Engineer: The target is bacterial shikimate kinase: MAELIFLIGYRAVGKTTIGRQLAAQLGYDFVDSDIMICENKGQTVAEIVAAEGWAGFRAAEAAVLASLVQRRRCVVATGGGAILHQALWKELKQTGVVVWLRAEQDVICSRIMGDEATAGQRPSLTGGGICSEVVTVLAEREPLYQKLADLTVDSGCMTPQQAMMQIVDFVSQDG

The starting nanobody, numbered sequentially along its chain, is: DVQLQASGGGSVQAGGSLRLSCVASQNLFLFEGVGWYRQVPGSQRERVALILGDLIIYAGSVEGRFTISRDNAKNSIYLQMNNLKPEDSAVYYCRAEGFELYWGQGTQVTVSS

Co-folded model of the target and the binder:
Amino acid sequence: MAELIFLIGYRAVGKTTIGRQLAAQLGYDFVDSDIMICENKGQTVAEIVAAEGWAGFRAAEAAVLASLVQRRRCVVATGGGAILHQALWKELKQTGVVVWLRAEQDVICSRIMGDEATAGQRPSLTGGGICSEVVTVLAEREPLYQKLADLTVDSGCMTPQQAMMQIVDFVSQDG
Amino acid sequence: DVQLQASGGGSVQAGGSLRLSCVASQNLFLFEGVGWYRQVPGSQRERVALILGDLIIYAGSVEGRFTISRDNAKNSIYLQMNNLKPEDSAVYYCRAEGFELYWGQGTQVTVSS
């Protein structure tokens, strides 16, 4: 029975929403690693990068993920770039189950554009540039997600509850 | 705002070399990813070379011939292109990835047989 679960994936795939529901369903704690980084630093991600660069942010991220290796009964939502820590994930996979939440690029684009339109972006603007960016970055990241995943869940074609239940079914087998 | 200015393109005979440079208006430590893409008219931009954290990734068609590097002190990203082939002819764009993607204007590379 898996007692440590890592959620990996690109932005807008539902890591936080599904992660919170999964933790509630299992009676586990929920941790968002980006929130934990920011709380430890007393800074936003943007402030950390401005002060220390992406290398500084990635070092803080690695420290947080490493600190979670001893956790039990915990669901961890990770940032979209957490998979860049290739050596660290060899160790993390020995202690926890890694679940890749994926969605098709058009679904990701639609979710991002919907959020920006709701946030007061100009009504006539379309995300042609946003979609091109999603396609490019996702293509760069997907091989890394696929390499690490023990389970892949297509969260773009189901409800958060349905995605959560697939994970429950997976981690409950072989108990 | 981030501005990227690419240069170093030109015309060269097949088998020749060119070095592309891209100067960023801000310190490169503000970007996680930096890279070079190219585009032939009527096609989508394709990745040529990318530095992403500690990873360096090349398109299969350029591996062994092209080398990407960065110089944080000069806010510059370079693409050394050796043994150029006619199919390498394209507009080359530098790209930086921080919280958003930023693109340079492009520099034309033309390789004649």

Analyst: All structures and binding effects here are computed estimates that only experiments could confirm.

Engineer: What does F29Q/G98I/F99M do to the nanobody?

Analyst: Predicted binding is greatly reduced. In the parent, CDR1's F29 rests on target G53, while in CDR3, G98 grazes target W54 and F99 nestles among target V45, A46, V49 and W54. Flexible methionine may fill that hydrophobic patch less well than a ring, but the variant has no reliable pose and the replacements can't be judged separately.

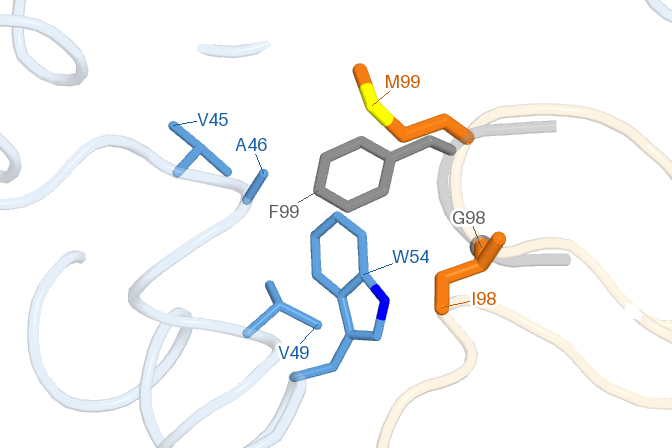
F99M and G98I are overlaid on the parent's pose near target V45, A46, V49 and W54, with old side chains gray, new ones orange and target residues blue. Each close-up shows one of several predicted models, with close polar atoms joined by dashes; the text counts only contacts that most of the models share.

Engineer: And F29A/F31V/G33E/G98F?

Analyst: It ranks far lower. The parent's F29 makes a backbone hydrogen bond with target W54, F31 and G98 brush that tryptophan, and G33 has no stable contact. Removing CDR1's rings while replacing flexible glycines could reshape the loops, though no dependable pose emerges to show it.

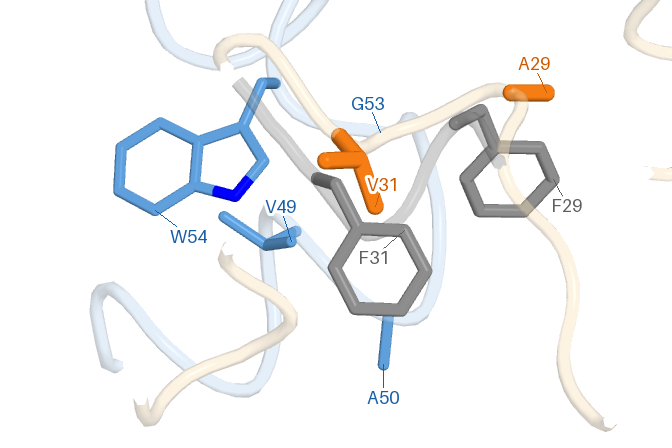
F29A and F31V are overlaid on the parent's pose beside target V49, A50, G53 and W54.

Engineer: How about G98W/F99V/L101R, all in CDR3?

Analyst: That comes out far behind in the prediction, with its placement uncertain. The parent's L101 lies against target E133 and V137. Arginine might pair with the glutamate but would suit the valine less well. Position 99 also shrinks and 98 grows, so the cause stays open.

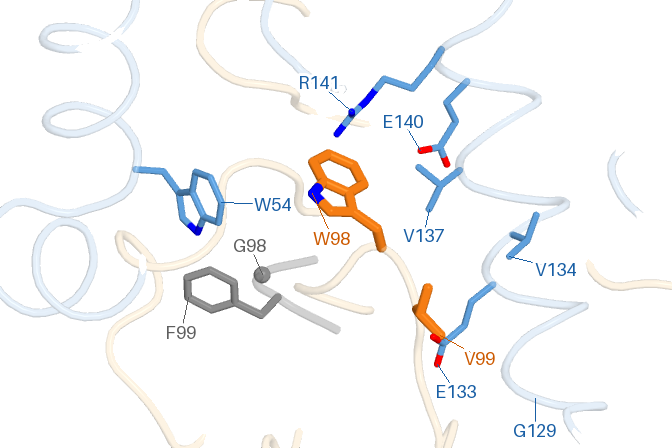
F99V and G98W are overlaid on the parent's pose, with target W54, E133, V137, E140 and R141 among the residues drawn.

Engineer: What about E97A alone?

Analyst: Predicted affinity decreases, and the pose becomes uncertain. In CDR3, E97 forms a salt bridge with target R141 while sitting near the like charge of target E140. Alanine removes both attraction and repulsion, so I infer that the attraction matters more.

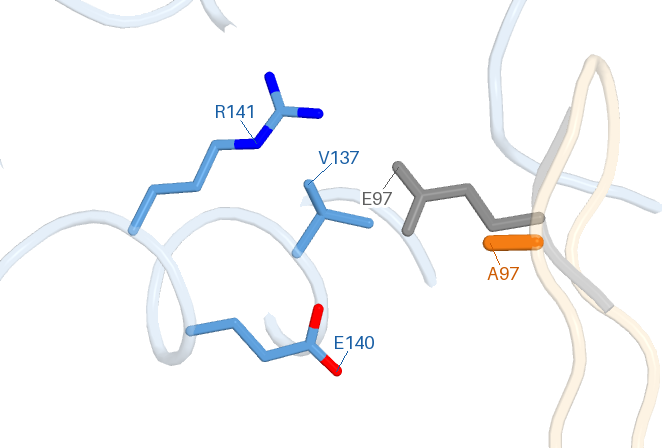
E97A is shown with target V137, E140 and R141.

Engineer: And F99V by itself?

Analyst: It is predicted to impair binding severely, with no convincing pose. Valine is still hydrophobic, but probably too short to span the target surface from V45 to W54 as phenylalanine does. This replacement is enough for a large loss without the changes at 98 and 101.

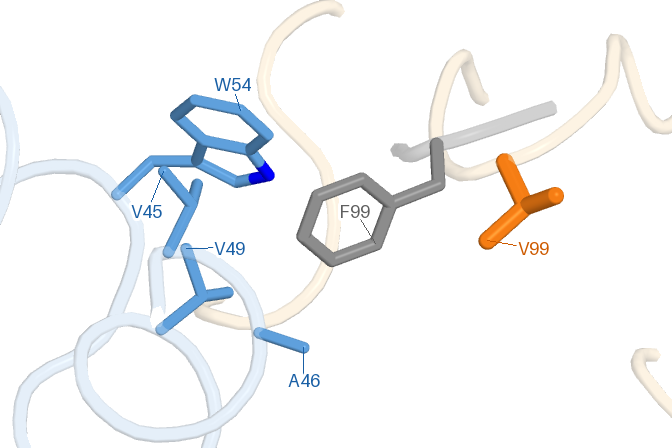
F99V is shown against target V45, A46, V49 and W54.

Engineer: What happens with E97W?

Analyst: The variant ranks much lower and finds no clear placement. Like alanine, tryptophan cannot form the salt bridge to target R141. It also brings a bulky ring into a charged area, which may explain the larger drop.

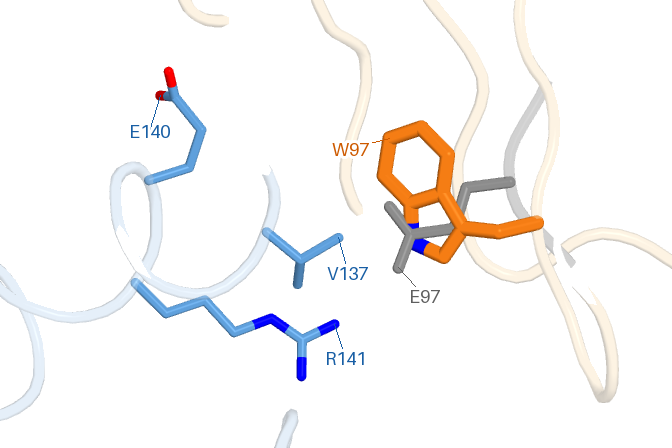
E97W is shown beside target V137, E140 and R141.

Engineer: How does F29E/L30A/L50F/F99H fare?

Analyst: Predicted binding falls sharply. In the parent, L30 touches target V49 and CDR2's L50 lies against target E140. The variant trims one and enlarges the other, adds charge at 29, and offers a more polar ring to F99's hydrophobic patch. Without a trustworthy pose, any of these could contribute.

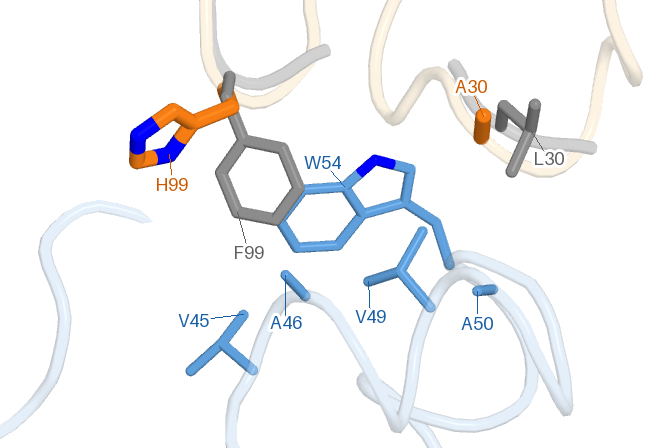
F99H and L30A are shown with target V45, A46, V49, A50 and W54.

Engineer: What does L30W give?

Analyst: It comes out behind in the prediction. Besides touching target V49, L30 hydrogen-bonds through its backbone to target W54. A large indole may disturb that close approach, although the new pose is too uncertain to tell.

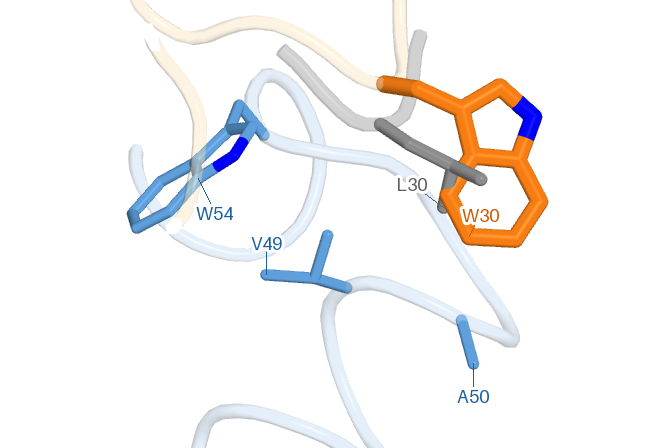
L30W is shown near target V49, A50 and W54.

Engineer: And L52F in CDR2?

Analyst: Predicted affinity decreases steeply, leaving no reliable pose. The binder's L52 meets target L84, a natural hydrophobic pairing. Phenylalanine keeps that chemistry, so its larger, flatter shape is the likely problem.

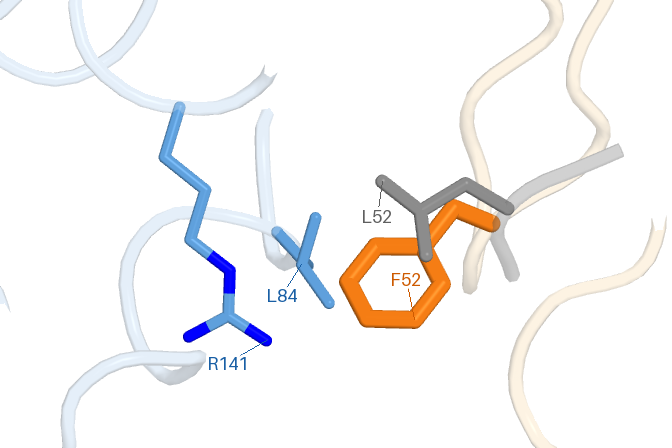
L52F is shown beside target L84 and R141.

Engineer: What about F31A/L52F/E97Y/F99Y?

Analyst: It ranks far below the parent, and its binding mode is unresolved. It includes L52F, already costly alone, and removes the charge that pairs with target R141. That leaves us little to conclude about shortening F31 or adding a hydroxyl to F99.

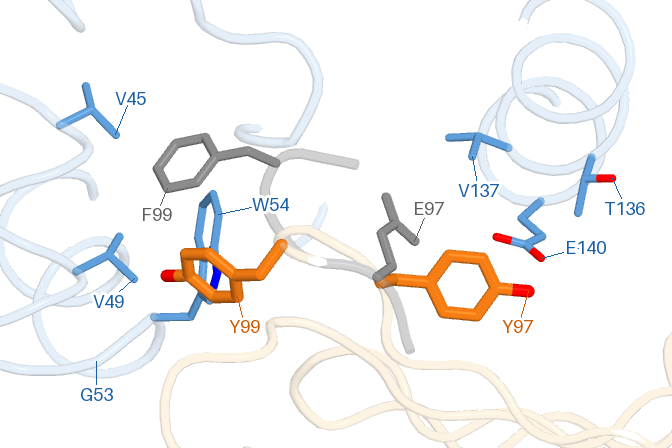
F99Y and E97Y are overlaid on the parent's pose, with target V45, V49, W54, V137 and E140 among the residues drawn.

Engineer: How does F31L/E32L/L50E compare?

Analyst: Predicted binding is much reduced, with no credible pose. CDR1's E32 lies against target W54 and forms a salt bridge with target R58, which leucine cannot do. L50E also puts an acid where the parent meets target E140. Both look electrostatically unfavorable, but neither is separated from the other or from F31L.

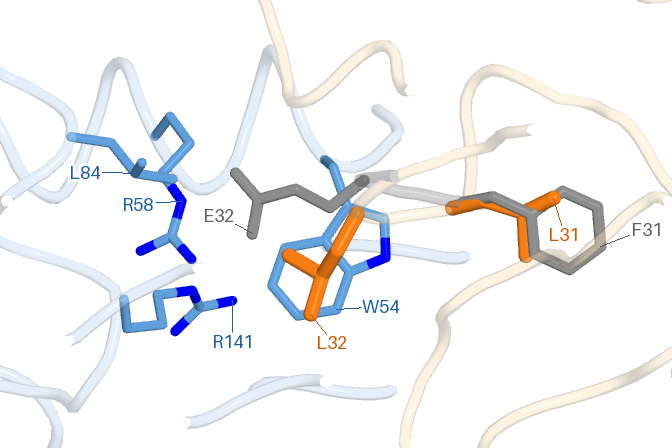
E32L and F31L are overlaid on the parent's pose near target W54, R58, L84 and R141.

Engineer: And F99A?

Analyst: This is predicted to impair binding heavily, and the placement is again uncertain. A methyl group can hardly cover target V45, A46, V49 and W54. Together with the valine result, that suggests the patch needs a large hydrophobic side chain.

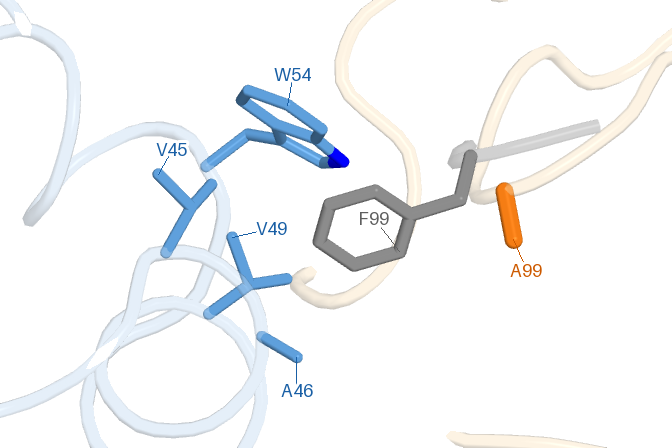
F99A is shown against target V45, A46, V49 and W54.

Engineer: What does I57M do?

Analyst: Predicted binding is improved, and this variant becomes the parent. I57, in CDR2, has no lasting target contact, whereas methionine just reaches target E140. Its longer, unbranched chain may fit the interface edge better, though so light a touch is only a partial explanation.

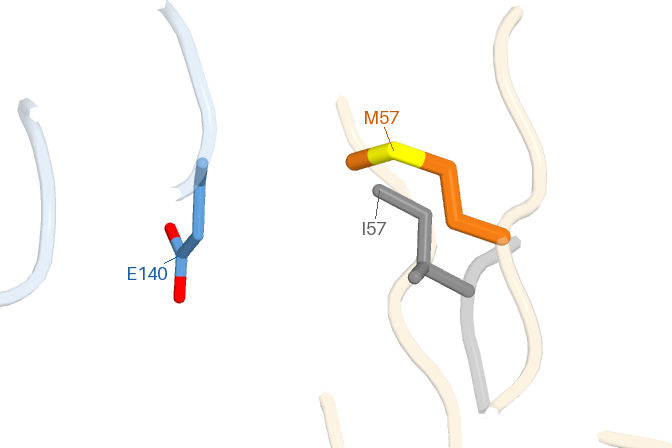
I57M is shown near target E140.

Engineer: With M57 in place, what about E32L/L52E/R95Y?

Analyst: It comes out well behind in the prediction, without a dependable pose. In this parent, E32 pairs with target R58 and R141, and CDR3's R95 pairs with target E140. The variant removes those charged partners and puts an acid where L52 meets hydrophobic target L84. Each is a plausible contributor.

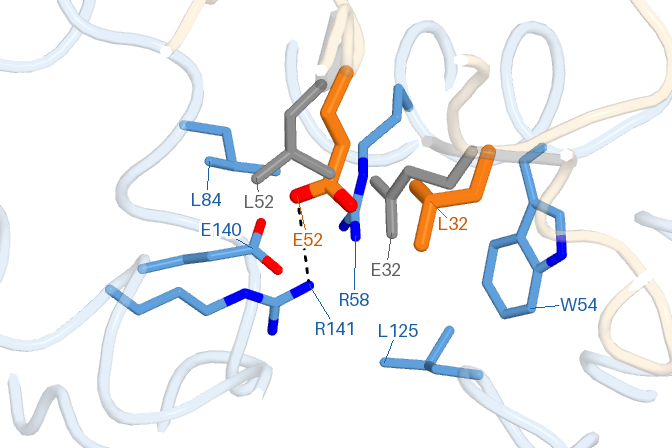
E32L and L52E are shown with target W54, R58, L84, L125, E140 and R141.

Engineer: And F29R/L55I/E100G?

Analyst: Predicted affinity increases, so all three carry forward. R29 keeps phenylalanine's contact with target G53 and the backbone hydrogen bond to target W54, which needs no particular side chain. In CDR2, I55 covers target L84, Q86 and L144 as leucine does. In CDR3, G100 still only skims target E133. Dropping an acid near that glutamate might ease repulsion, but the unchanged contacts don't identify the source of the gain.

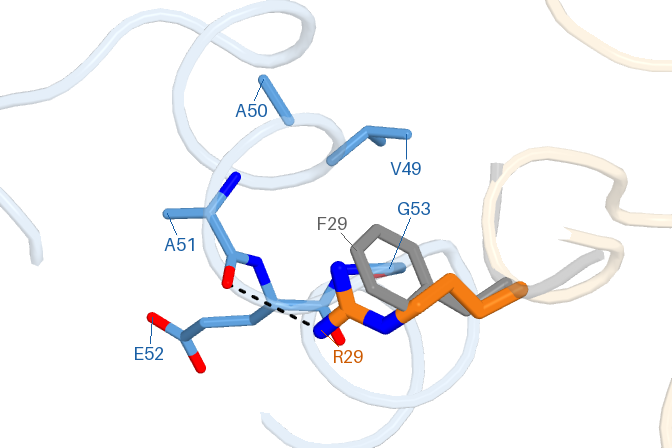
F29R is shown beside target V49, A50, A51, E52 and G53.

Engineer: How about L30I/G33S/D54E/G98Y on that parent?

Analyst: It ranks higher and becomes the new parent. I30 keeps the backbone hydrogen bond to target W54 but loses contact with target V49. S33 gains a faint touch on target E140, Y98 gives up glycine's brush with target W54, and the binder's position 54 stays clear of the target. Elsewhere, E32 leaves target L84 and F99 leaves target V49.

These contacts don't account for the gain, which might come from loop shape. Position 98 can evidently hold a large ring here, so bulk there need not explain the earlier losses.

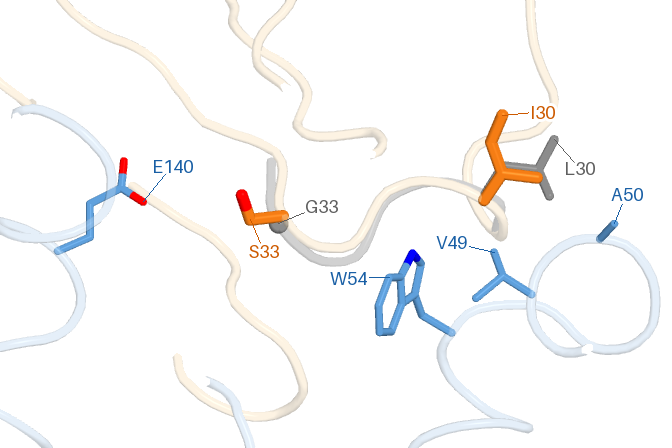
L30I and G33S are shown with target V49, A50, W54 and E140.

Engineer: What happens with F31I/I55L/M57R?

Analyst: Predicted binding drops far below the parent's, and no pose is convincing. I55L restores a leucine that earlier parents accommodate near target L144. Suspicion therefore falls more on losing F31's ring beside target W54, or on putting arginine at 57, despite nearby target E140. Neither is isolated.

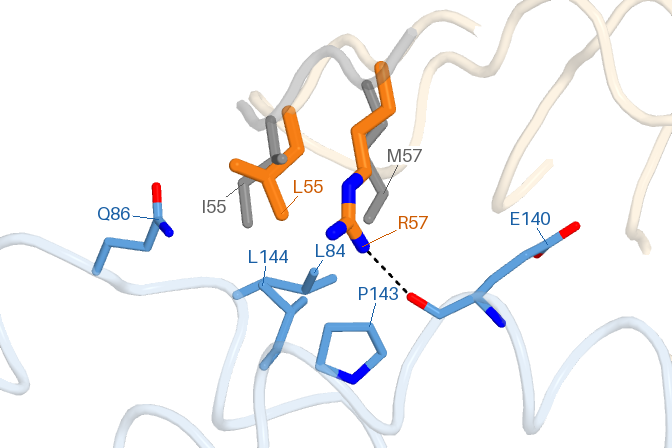
I55L and M57R are shown with target L84, Q86, E140, P143 and L144.

Engineer: Which design leads overall?

Analyst: The one carrying F29R/L30I/G33S/D54E/L55I/I57M/G98Y/E100G ranks far above the start, with a confidently predicted interface. Its sequence is: DVQLQASGGGSVQAGGSLRLSCVASQNLRIFESVGWYRQVPGSQRERVALILGEIIMYAGSVEGRFTISRDNAKNSIYLQMNNLKPEDSAVYYCRAEYFGLYWGQGTQVTVSS

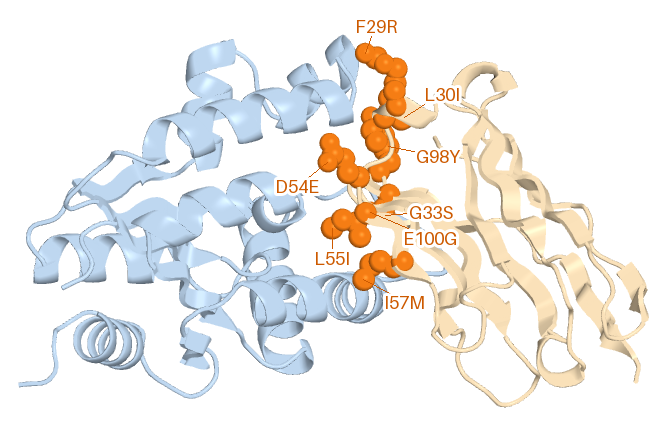
The whole final complex shows the target in pale blue and the binder in pale orange, with side chains that differ from the start as orange spheres.

Engineer: What does this target want from a binder?

Analyst: The predictions favor hydrophobic side chains of the right size alongside matched charges. Single replacements give the clearest support for F99 against target V45, A46 and W54, for L52 against target L84, and for E97 paired with target R141.

The final model adds support from contacts not tested individually. Binder E32 pairs with target R58 and R141, while R95 and framework Y37 engage target E140. Aliphatic L50, I55 and L101 rest on target E140, L144 and V137 respectively. The backbones of R29 and I30 hydrogen-bond to target W54, and R29 also bonds to the backbone of target A50, A51 and E52.

The predictions argue against shrinking the binder's position 99, removing the acid at 97, or putting bulky aromatics at 30 and 52. They favor keeping that core and varying its edges, as with methionine at 57, though even lightly contacting F31 is retained in every variant that ranks higher.